# Nanobody mutants against a Ditylenchus destructor RNA recognition motif

A tyrosine on one of the target's helices was the landmark of this site, with glutamates to one side and a valine, cysteine and methionine to the other. The target was an RNA recognition motif domain-containing protein from Ditylenchus destructor, possibly just one domain of it. Every structure and outcome here was computed, and none was measured.

Target sequence: MASIVVDNLSGTVTEDDLREEFSTYGKVTNIRLNNGSATIDFDTFKASQVAIGCMNNQELKGRLVHCHLQSTCNPSHAIH

Starting nanobody: EVQLVESGGGVVQPGGSLRLSCAASGSISNIFIMAWYRQAPGKQRELVALIARNGKIYSADSVKGRFTISRVNAKDTVYLQMNSLRPEDTALYYCYMLESTSYSRKHYWGQGTLVTVSS

Folding the sequences together gives this model.
Amino acid sequence: MASIVVDNLSGTVTEDDLREEFSTYGKVTNIRLNNGSATIDFDTFKASQVAIGCMNNQELKGRLVHCHLQSTCNPSHAIH
Amino acid sequence: EVQLVESGGGVVQPGGSLRLSCAASGSISNIFIMAWYRQAPGKQRELVALIARNGKIYSADSVKGRFTISRVNAKDTVYLQMNSLRPEDTALYYCYMLESTSYSRKHYWGQGTLVTVSS
């Protein structure tokens, strides 16, 4: 399981928008949306890699979003 | 309204091959993602393979090396070549396309095509 951070979100982005978009890449287990940023948890590390690969520097509701792995300690990986 | 039309499903023996095709009934101007999902009885729908506008390709670990996603750039068409099929690949396979513009995102789903792998 792995988490990603999505930054530079438009103020119009809702948790439902994020769930709809990021469920494309794998099973989303949790979303925390706060102040133009969101943490999205996936059930697999591969889903998080797919999500970053597809959505980093892409538009969501008119703004380029930035995606990266959450830098918290996970037994497998801590990057970016 | 634009609809996705899948074809190529059917019954095949283990070890066999099938090629799924999906075409939009009209034009989708800004396709960001084309993908195939599948759902077996009693299971959640899972992503099988995805191809993004930027050329990135993802395949689920369970099908890596056996399934290949591809698209035709001049058409709103996506393919899934399925080789070395196994009984556990039996599922309803759905085509998916995501249209994305600066102010609009539209999700298109096909009705599904059944793939049955049995001896």
């Amino acid at each position: 399981m792995a988490s990603i951070v999505v930054d530079n979100l438009s103020g119009t982005v809702t948790e439902d928008d994020l769930r709809e978009e990021f469920s494309t890449y794998g099973k989303v287990t949790n979303i925390r949306l706060n102040n133009g940023s969101a943490t999205i948890d996936f059930d697999t590390f591969k889903a998080s890699q797919v999500a970053i690969g597809c959505m980093n520097n892409q538009e969501l509701k008119g703004r380029l979003v930035h995606c990266h792995l959450q830098s918290t300690c996970n037994p497998s990986h801590a990057i970016h | 309204e634009v609809q996705l039309v899948e074809s190529g499903g059917g019954v095949v023996q283990p070890g066999g091959s099938l090629r799924l095709s999906c075409a939009a009934s009209g034009s989708i101007s800004n396709i960001f993602i084309m993908a195939w999902y599948r759902q077996a009885p009693g299971k959640q729908r899972e992503l099988v393979a995805l191809i993004a506008r930027n050329g990135k390709i993802y395949s689920a670990d369970s099908v890596k090396g056996r399934f290949t996603i591809s698209r035709v750039n001049a058409k709103d068409t996506v393919y899934l070549q399925m080789n070395s099929l196994r009984p556990e690949d039996t599922a309803l396979y759905y085509c998916y396309m995501l249209e994305s513009t600066s102010y609009s995102r539209k999700h298109y789903w096909g009705q599904g095509t059944l793939v049955t792998v049995s001896s």

Numbering runs sequentially along each chain, without an antibody scheme. Target residues are marked as such; all others are the nanobody's. Each mutant was made from, and compared with, the best design up to that point, called the parent sequence.

Mutant 1. When L50F, S102Q and H107K were introduced, predicted binding loosened. Leu50 in CDR2 had rested on target Tyr25, while in CDR3 Ser102 had a backbone hydrogen bond to target Gly62 and His107 bonded to target Glu20. The mutant could not be placed reliably, so crowding by the phenylalanine was only a possible cause.

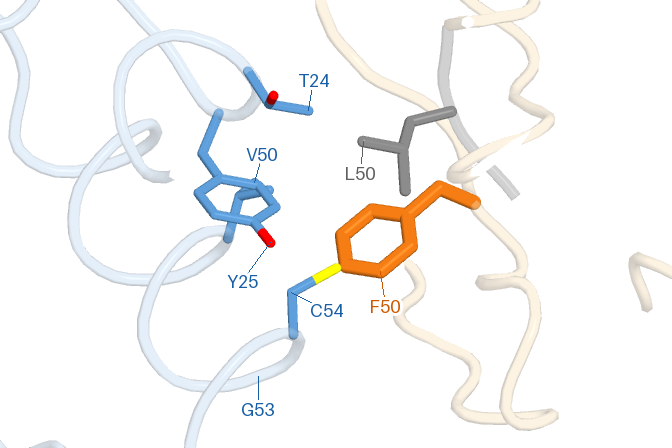
L50F near target Tyr25, Val50 and Cys54, with the old side chain gray, the new one orange and target residues blue. Dashes in these pictures mark polar contacts in a single prediction; the text counts only contacts that most of the models share.

Mutant 2. The S100P, S102N, R105G variant was predicted to bind worse, with no dependable pose. Ser100 had no steady contact, but Arg105 in CDR3 had formed a salt bridge with target Glu21 and a hydrogen bond to the backbone of target Glu59. Glycine could supply neither, and proline may also have distorted the loop.

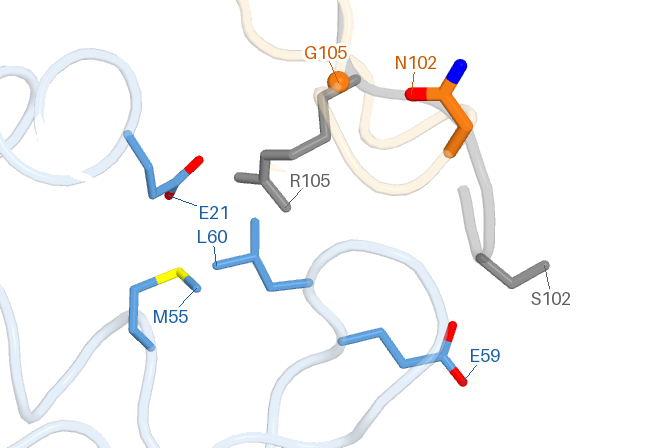
S102N and R105G laid onto the parent pose, near target Glu21, Met55, Glu59 and Leu60.

Mutant 3. For F32N, A52K and H107R, predicted affinity went up. Arg107 formed salt bridges with target Glu20 and Glu21, a natural match for a long, positive side chain. Lys52 in CDR2 reached the backbone of target Gly53, where alanine had only grazed target Cys54. Asn32 in CDR1 traded packing on target Cys54, Met55 and Gln58 for a hydrogen bond to that glutamine. The credit could not be divided, and all three mutations entered the parent sequence.

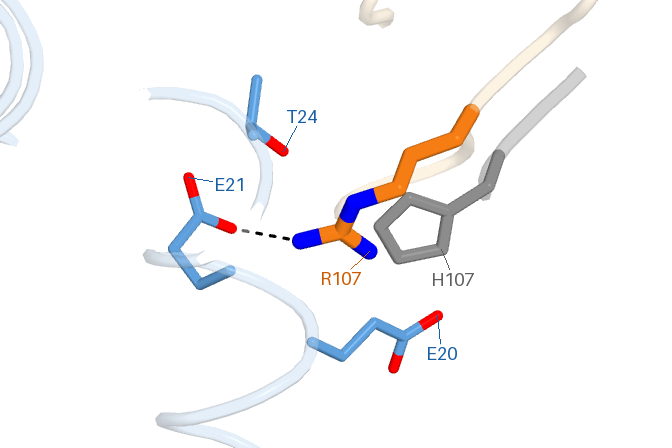
H107R beside target Glu20, Glu21 and Thr24.

Mutant 4. Introducing L50W, Y96N and R107G gave far looser predicted binding and no trustworthy pose. Glycine removed the new salt bridges, and Tyr96 in CDR3 had packed on target Thr24. Tryptophan may have been too large for the spot Leu50 occupied against target Tyr25 and Cys54.

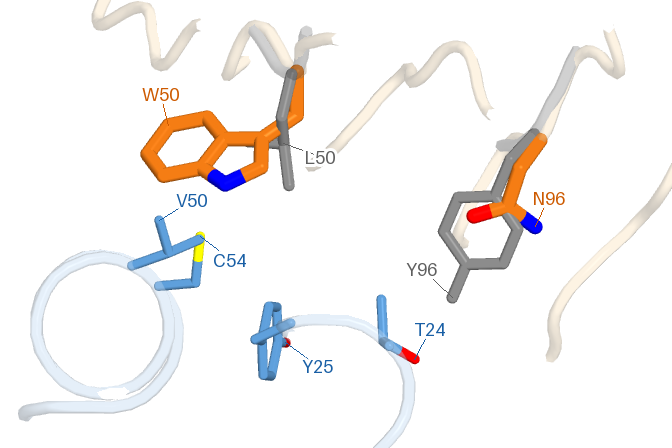
L50W and Y96N laid onto the parent pose, near target Thr24, Tyr25, Val50 and Cys54.

Mutant 5. The L50M, S59T, L98Y variant bound far worse in prediction and could not be positioned with confidence. Methionine kept position 50 hydrophobic, Ser59 had bonded to target Lys46 through its backbone, and Leu98 had no steady contact. Those contacts did not explain so large a drop.

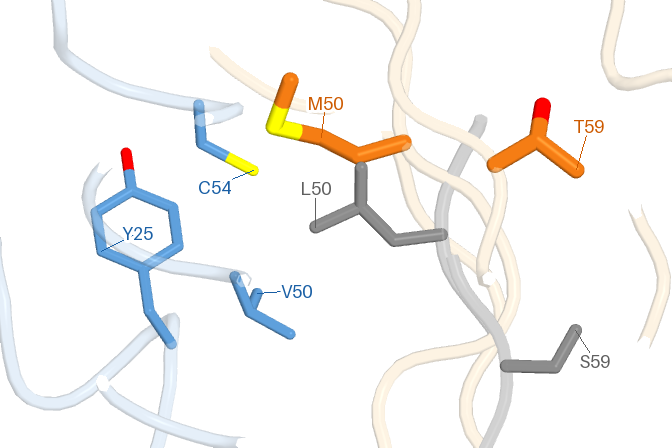
L50M and S59T, with target Tyr25, Val50 and Cys54.

Mutant 6. With N32T, L98Y and R107K, predicted affinity went down, and the pose shifted. Thr32 lost the bond to target Gln58, and Tyr98 only brushed target Glu20 and Glu21. Lys107 bonded to target Ser23 instead of pairing with those glutamates, suggesting that charge alone did not replace arginine.

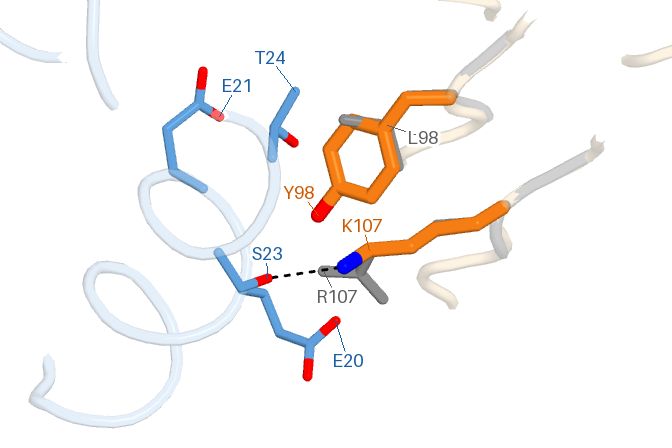
R107K and L98Y near target Glu20, Glu21, Ser23 and Thr24, with the parent laid onto the new pose.

Mutant 7. Once N32F, L50I and R53S were introduced, predicted binding tightened. Phe32 swapped the hydrogen bond for packing on target Met55 and Gln58. Ile50 covered target Tyr25 and Cys54 as leucine had, and Lys52 gained packing on that cysteine. Position 53 had no steady contact before or after. Better nonpolar fit was a plausible reason, and this mutant became the parent sequence.

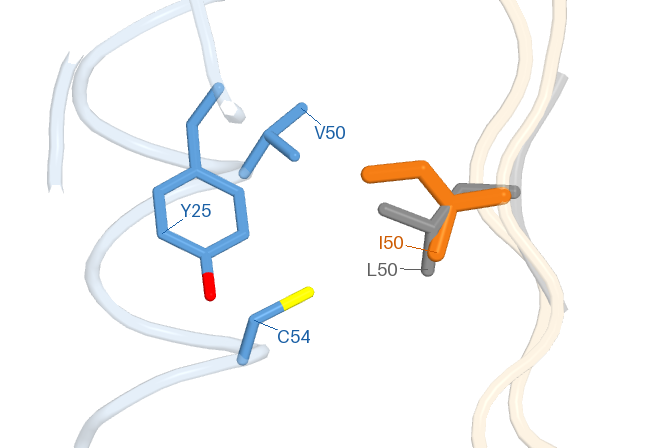
L50I beside target Tyr25, Val50 and Cys54.

Mutant 8. The F32L, Y58E, R105H variant was predicted to bind far worse, and its placement was uncertain. Tyr58 in CDR2 had lain across target Val50, Gly53 and Cys54, a largely nonpolar surface ill suited to glutamate. Histidine, shorter and mostly neutral, was unlikely to preserve Arg105's salt bridge.

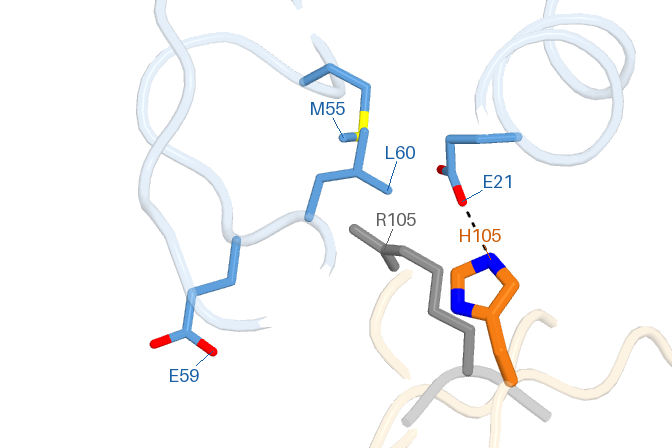
R105H near target Glu21, Met55, Glu59 and Leu60.

Mutant 9. For F32L, Y96M and R105G, predicted affinity fell sharply, leaving no credible pose. Tyr96 had by now only skimmed target Thr24, and leucine kept position 32 nonpolar. The likeliest cost was Arg105, with its salt bridge and its packing on target Glu21 and Leu60.

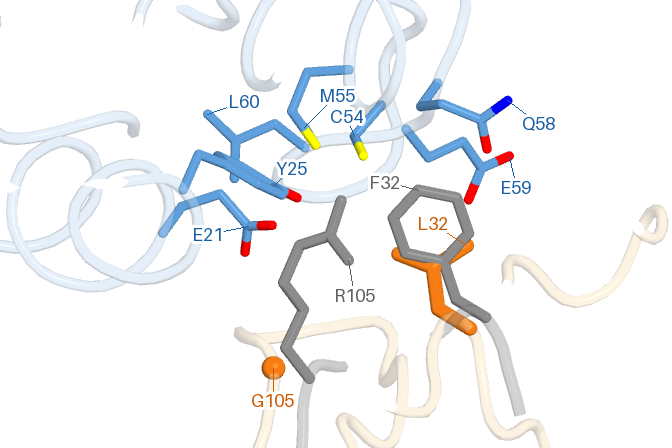
R105G and F32L, with target Glu21, Tyr25, Cys54, Met55, Gln58, Glu59 and Leu60.

Mutant 10. Introducing I50L, Y58R and R105G made predicted binding far looser, without a reliable pose. Leucine had already served at position 50, so suspicion fell on the other mutations, which removed the ring over target Val50 and the arginine paired with target Glu21.

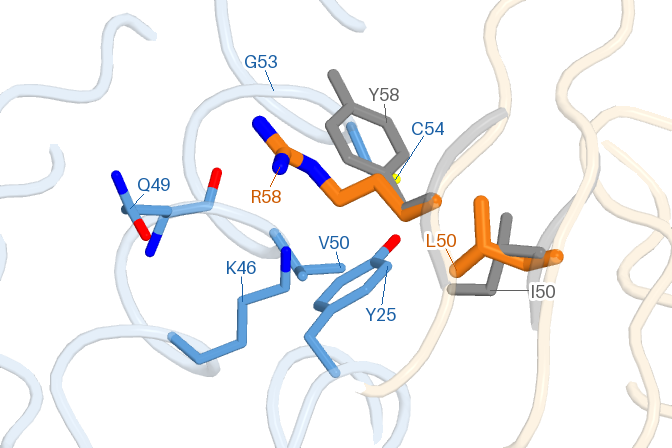
Y58R and I50L laid onto the parent pose, near target Tyr25, Val50, Gly53 and Cys54.

Mutant 11. The I33W, Y96Q, R107K variant was modelled as a far worse binder, with no settled placement. Ile33 in CDR1 had packed on target Tyr25 and Cys54, where tryptophan may not have fitted. Arg107's pairing with target Glu20 and Glu21 was also at stake.

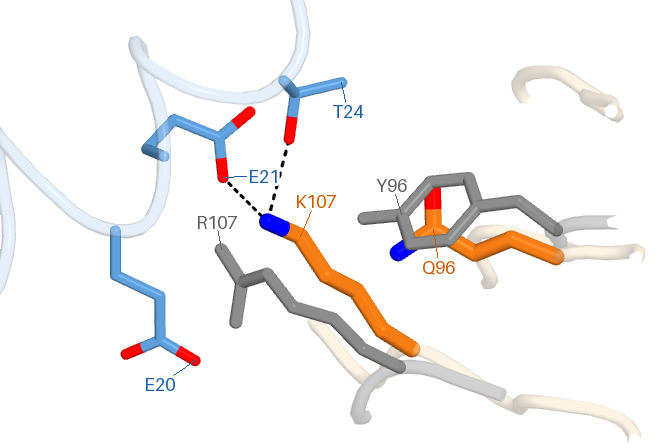
R107K and Y96Q near target Glu20, Glu21 and Thr24.

Mutant 12. With Y96I, Y103L and R107K, predicted affinity dropped. Lys107 kept a salt bridge to target Glu20 and bonded to target Thr24, but lost target Glu21. Leu103 in CDR3 scarcely met target Lys61, whereas tyrosine had packed on target Lys61 and Gly62, and Ser102 lost its bond to target Glu59. Ile96 stayed marginal. The looser hold on the target's loop may have contributed.

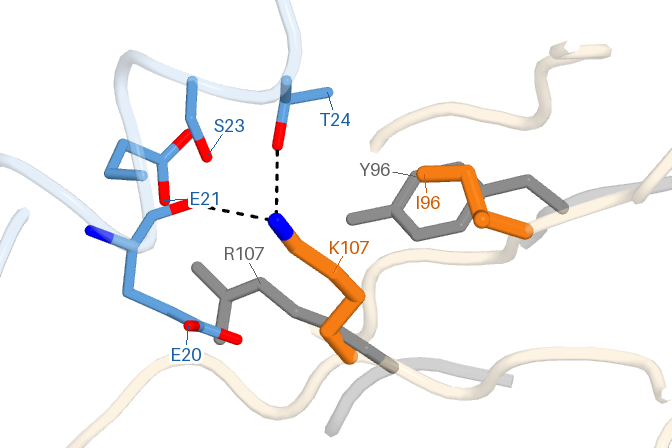
R107K and Y96I near target Glu20, Glu21, Ser23 and Thr24.

Mutant 13. When F32N, Y96L and Y103W were introduced, predicted binding grew tighter. Asn32 regained its bond to target Gln58, Trp103 kept a ring against target Lys61 and Gly62, and Leu96 remained peripheral. Arg105 gave up the backbone of target Glu59 for target Tyr25 and Met55, while Arg107 left target Glu20 and bonded to the backbone of target Glu21. Position 32 had now changed both ways in improved mutants, so neither residue was clearly superior. This became the parent sequence.

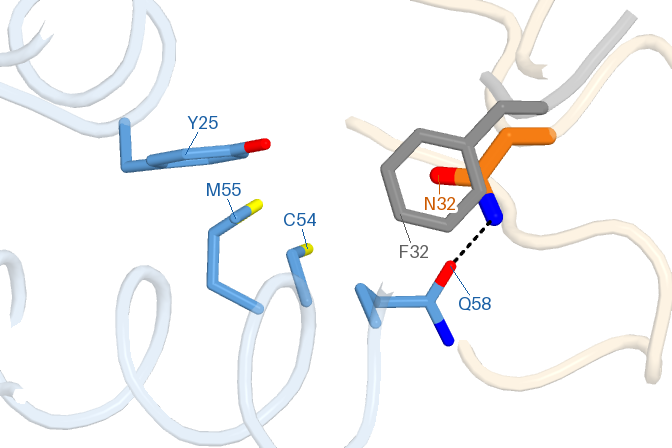
F32N beside target Tyr25, Cys54, Met55 and Gln58.

Mutant 14. The Y58T, L98W, W103K variant was predicted to bind far worse and yielded no convincing pose. It removed the rings lying on target Val50 and Lys61, and put a positive charge near that lysine. Tryptophan may also have been crowded where Leu98 had just reached target Glu21 and Tyr25.

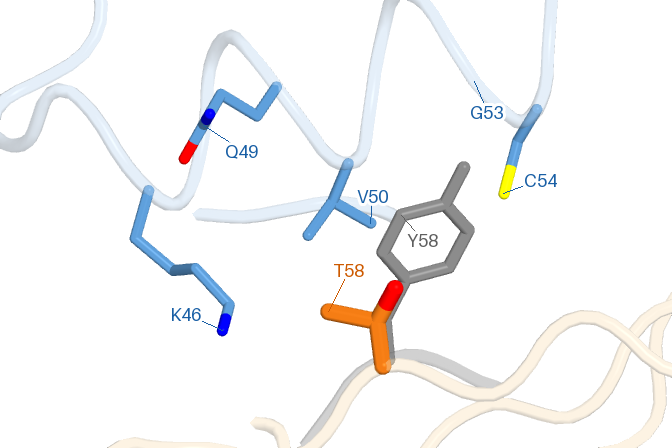
Y58T laid onto the parent pose, near target Val50, Gly53 and Cys54.

Mutant 15. For I50T, S102F and R105Y, predicted affinity fell steeply, and the nanobody moved. Thr50 lost the packing on target Tyr25 and Cys54. Phe102 lay on target Thr12 instead of bonding to target Glu59 and Gly62, and Tyr105 lay on target Asp17, Glu20 and Lys61. Lys52 took up a salt bridge with target Glu21, evidently without compensating.

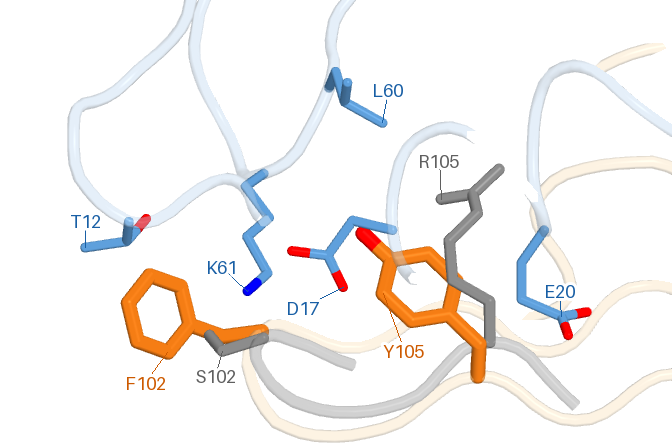
R105Y and S102F near target Thr12, Asp17, Glu20 and Lys61, with the parent laid onto the new pose.

Mutant 16. Introducing L96V, T101D and R105M gave far looser predicted binding in a displaced pose. Positions 96 and 101 had little contact before or after. Met105 still packed on target Glu21 but could not form a salt bridge, which suggested that a long side chain was not enough there. Asn32 and Lys52 lost their bonds to target Gln58 and Gly53.

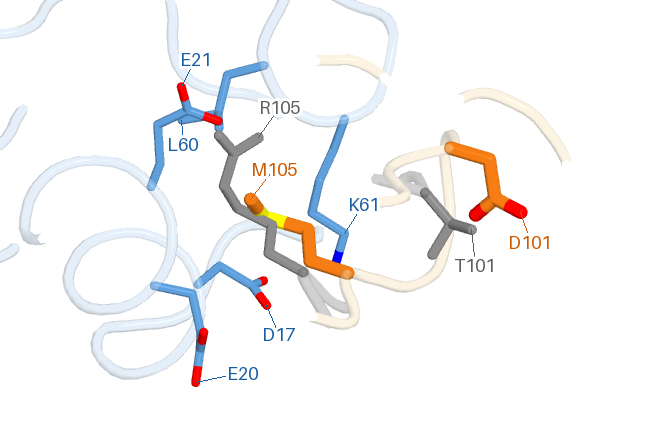
R105M and T101D near target Asp17, Glu21, Leu60 and Lys61, with the parent laid onto the new pose.

Mutant 17. The N32Q, Y58N, L98I variant was expected to bind worse. Asn58 retained target Val50 but not target Gly53 or Cys54, consistent with that surface needing a broad ring. Gln32 bonded to the backbone of target Cys54 and packed on target Gln58, while Ile98 remained marginal. Ser102 lost its bonds to target Glu59 and Gly62.

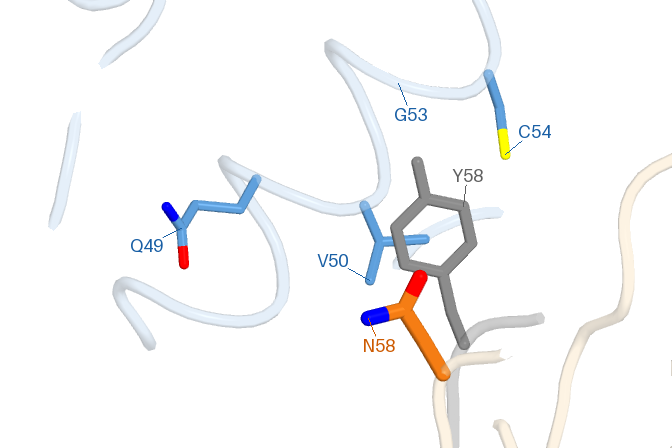
Y58N beside target Gln49, Val50, Gly53 and Cys54.

Mutant 18. With S102L, R105D and R107K, predicted affinity was far lower, and no pose could be trusted. Both arginines had paired with target Glu21, which aspartate would be expected to repel. Leucine also lacked the hydroxyl that Ser102 could offer target Glu59.

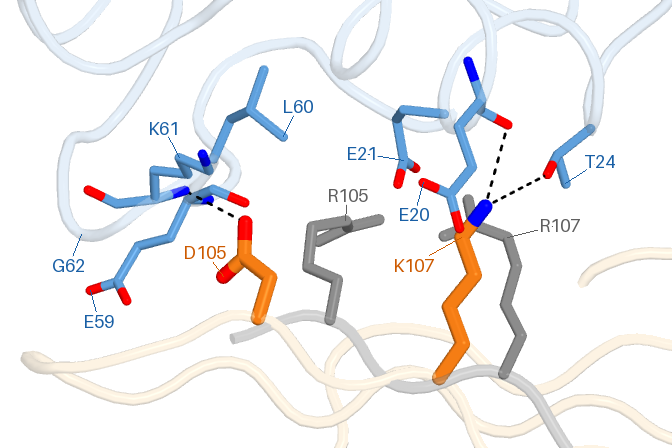
R105D and R107K near target Glu20, Glu21, Thr24 and Glu59.

The best design was mutant 13, which differed from the start by F32N, L50I, A52K, R53S, Y96L, Y103W and H107R. It was predicted to bind far better than the start, although its modelled interface was only moderately confident.

Final sequence: EVQLVESGGGVVQPGGSLRLSCAASGSISNINIMAWYRQAPGKQRELVAIIKSNGKIYSADSVKGRFTISRVNAKDTVYLQMNSLRPEDTALYYCLMLESTSWSRKRYWGQGTLVTVSS

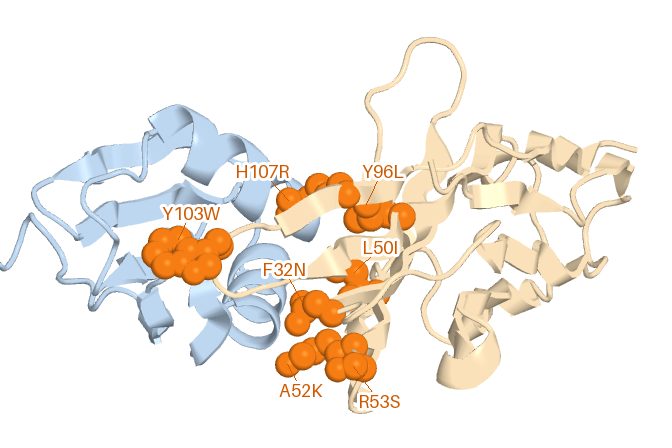
The final complex, with the target pale blue, the nanobody pale orange and side chains that differ from the start as orange spheres.

No mutation was tested alone, so these preferences were inferred from combinations. The predictions favored arginine at both 105 and 107, facing target Glu21; every mutant that replaced either arginine fared worse, including those with lysine at 107. On the nonpolar patch formed by target Tyr25, Val50, Gly53 and Cys54, they favored isoleucine or leucine at 50 and tyrosine at 58, with Lys52 reaching the target backbone. At target Glu59, Lys61 and Gly62, they favored a small serine at 102 and an aromatic ring at 103. Position 32 accepted asparagine or phenylalanine against target Gln58. Tyr37, Leu47, Ser59 and Asp61 completed the final interface, at target Thr24, Tyr25 and Lys46. The predictions argued against large rings at 33, 50 and 98, small or charged replacements at 58, and any loss of positive charge opposite the target's glutamates.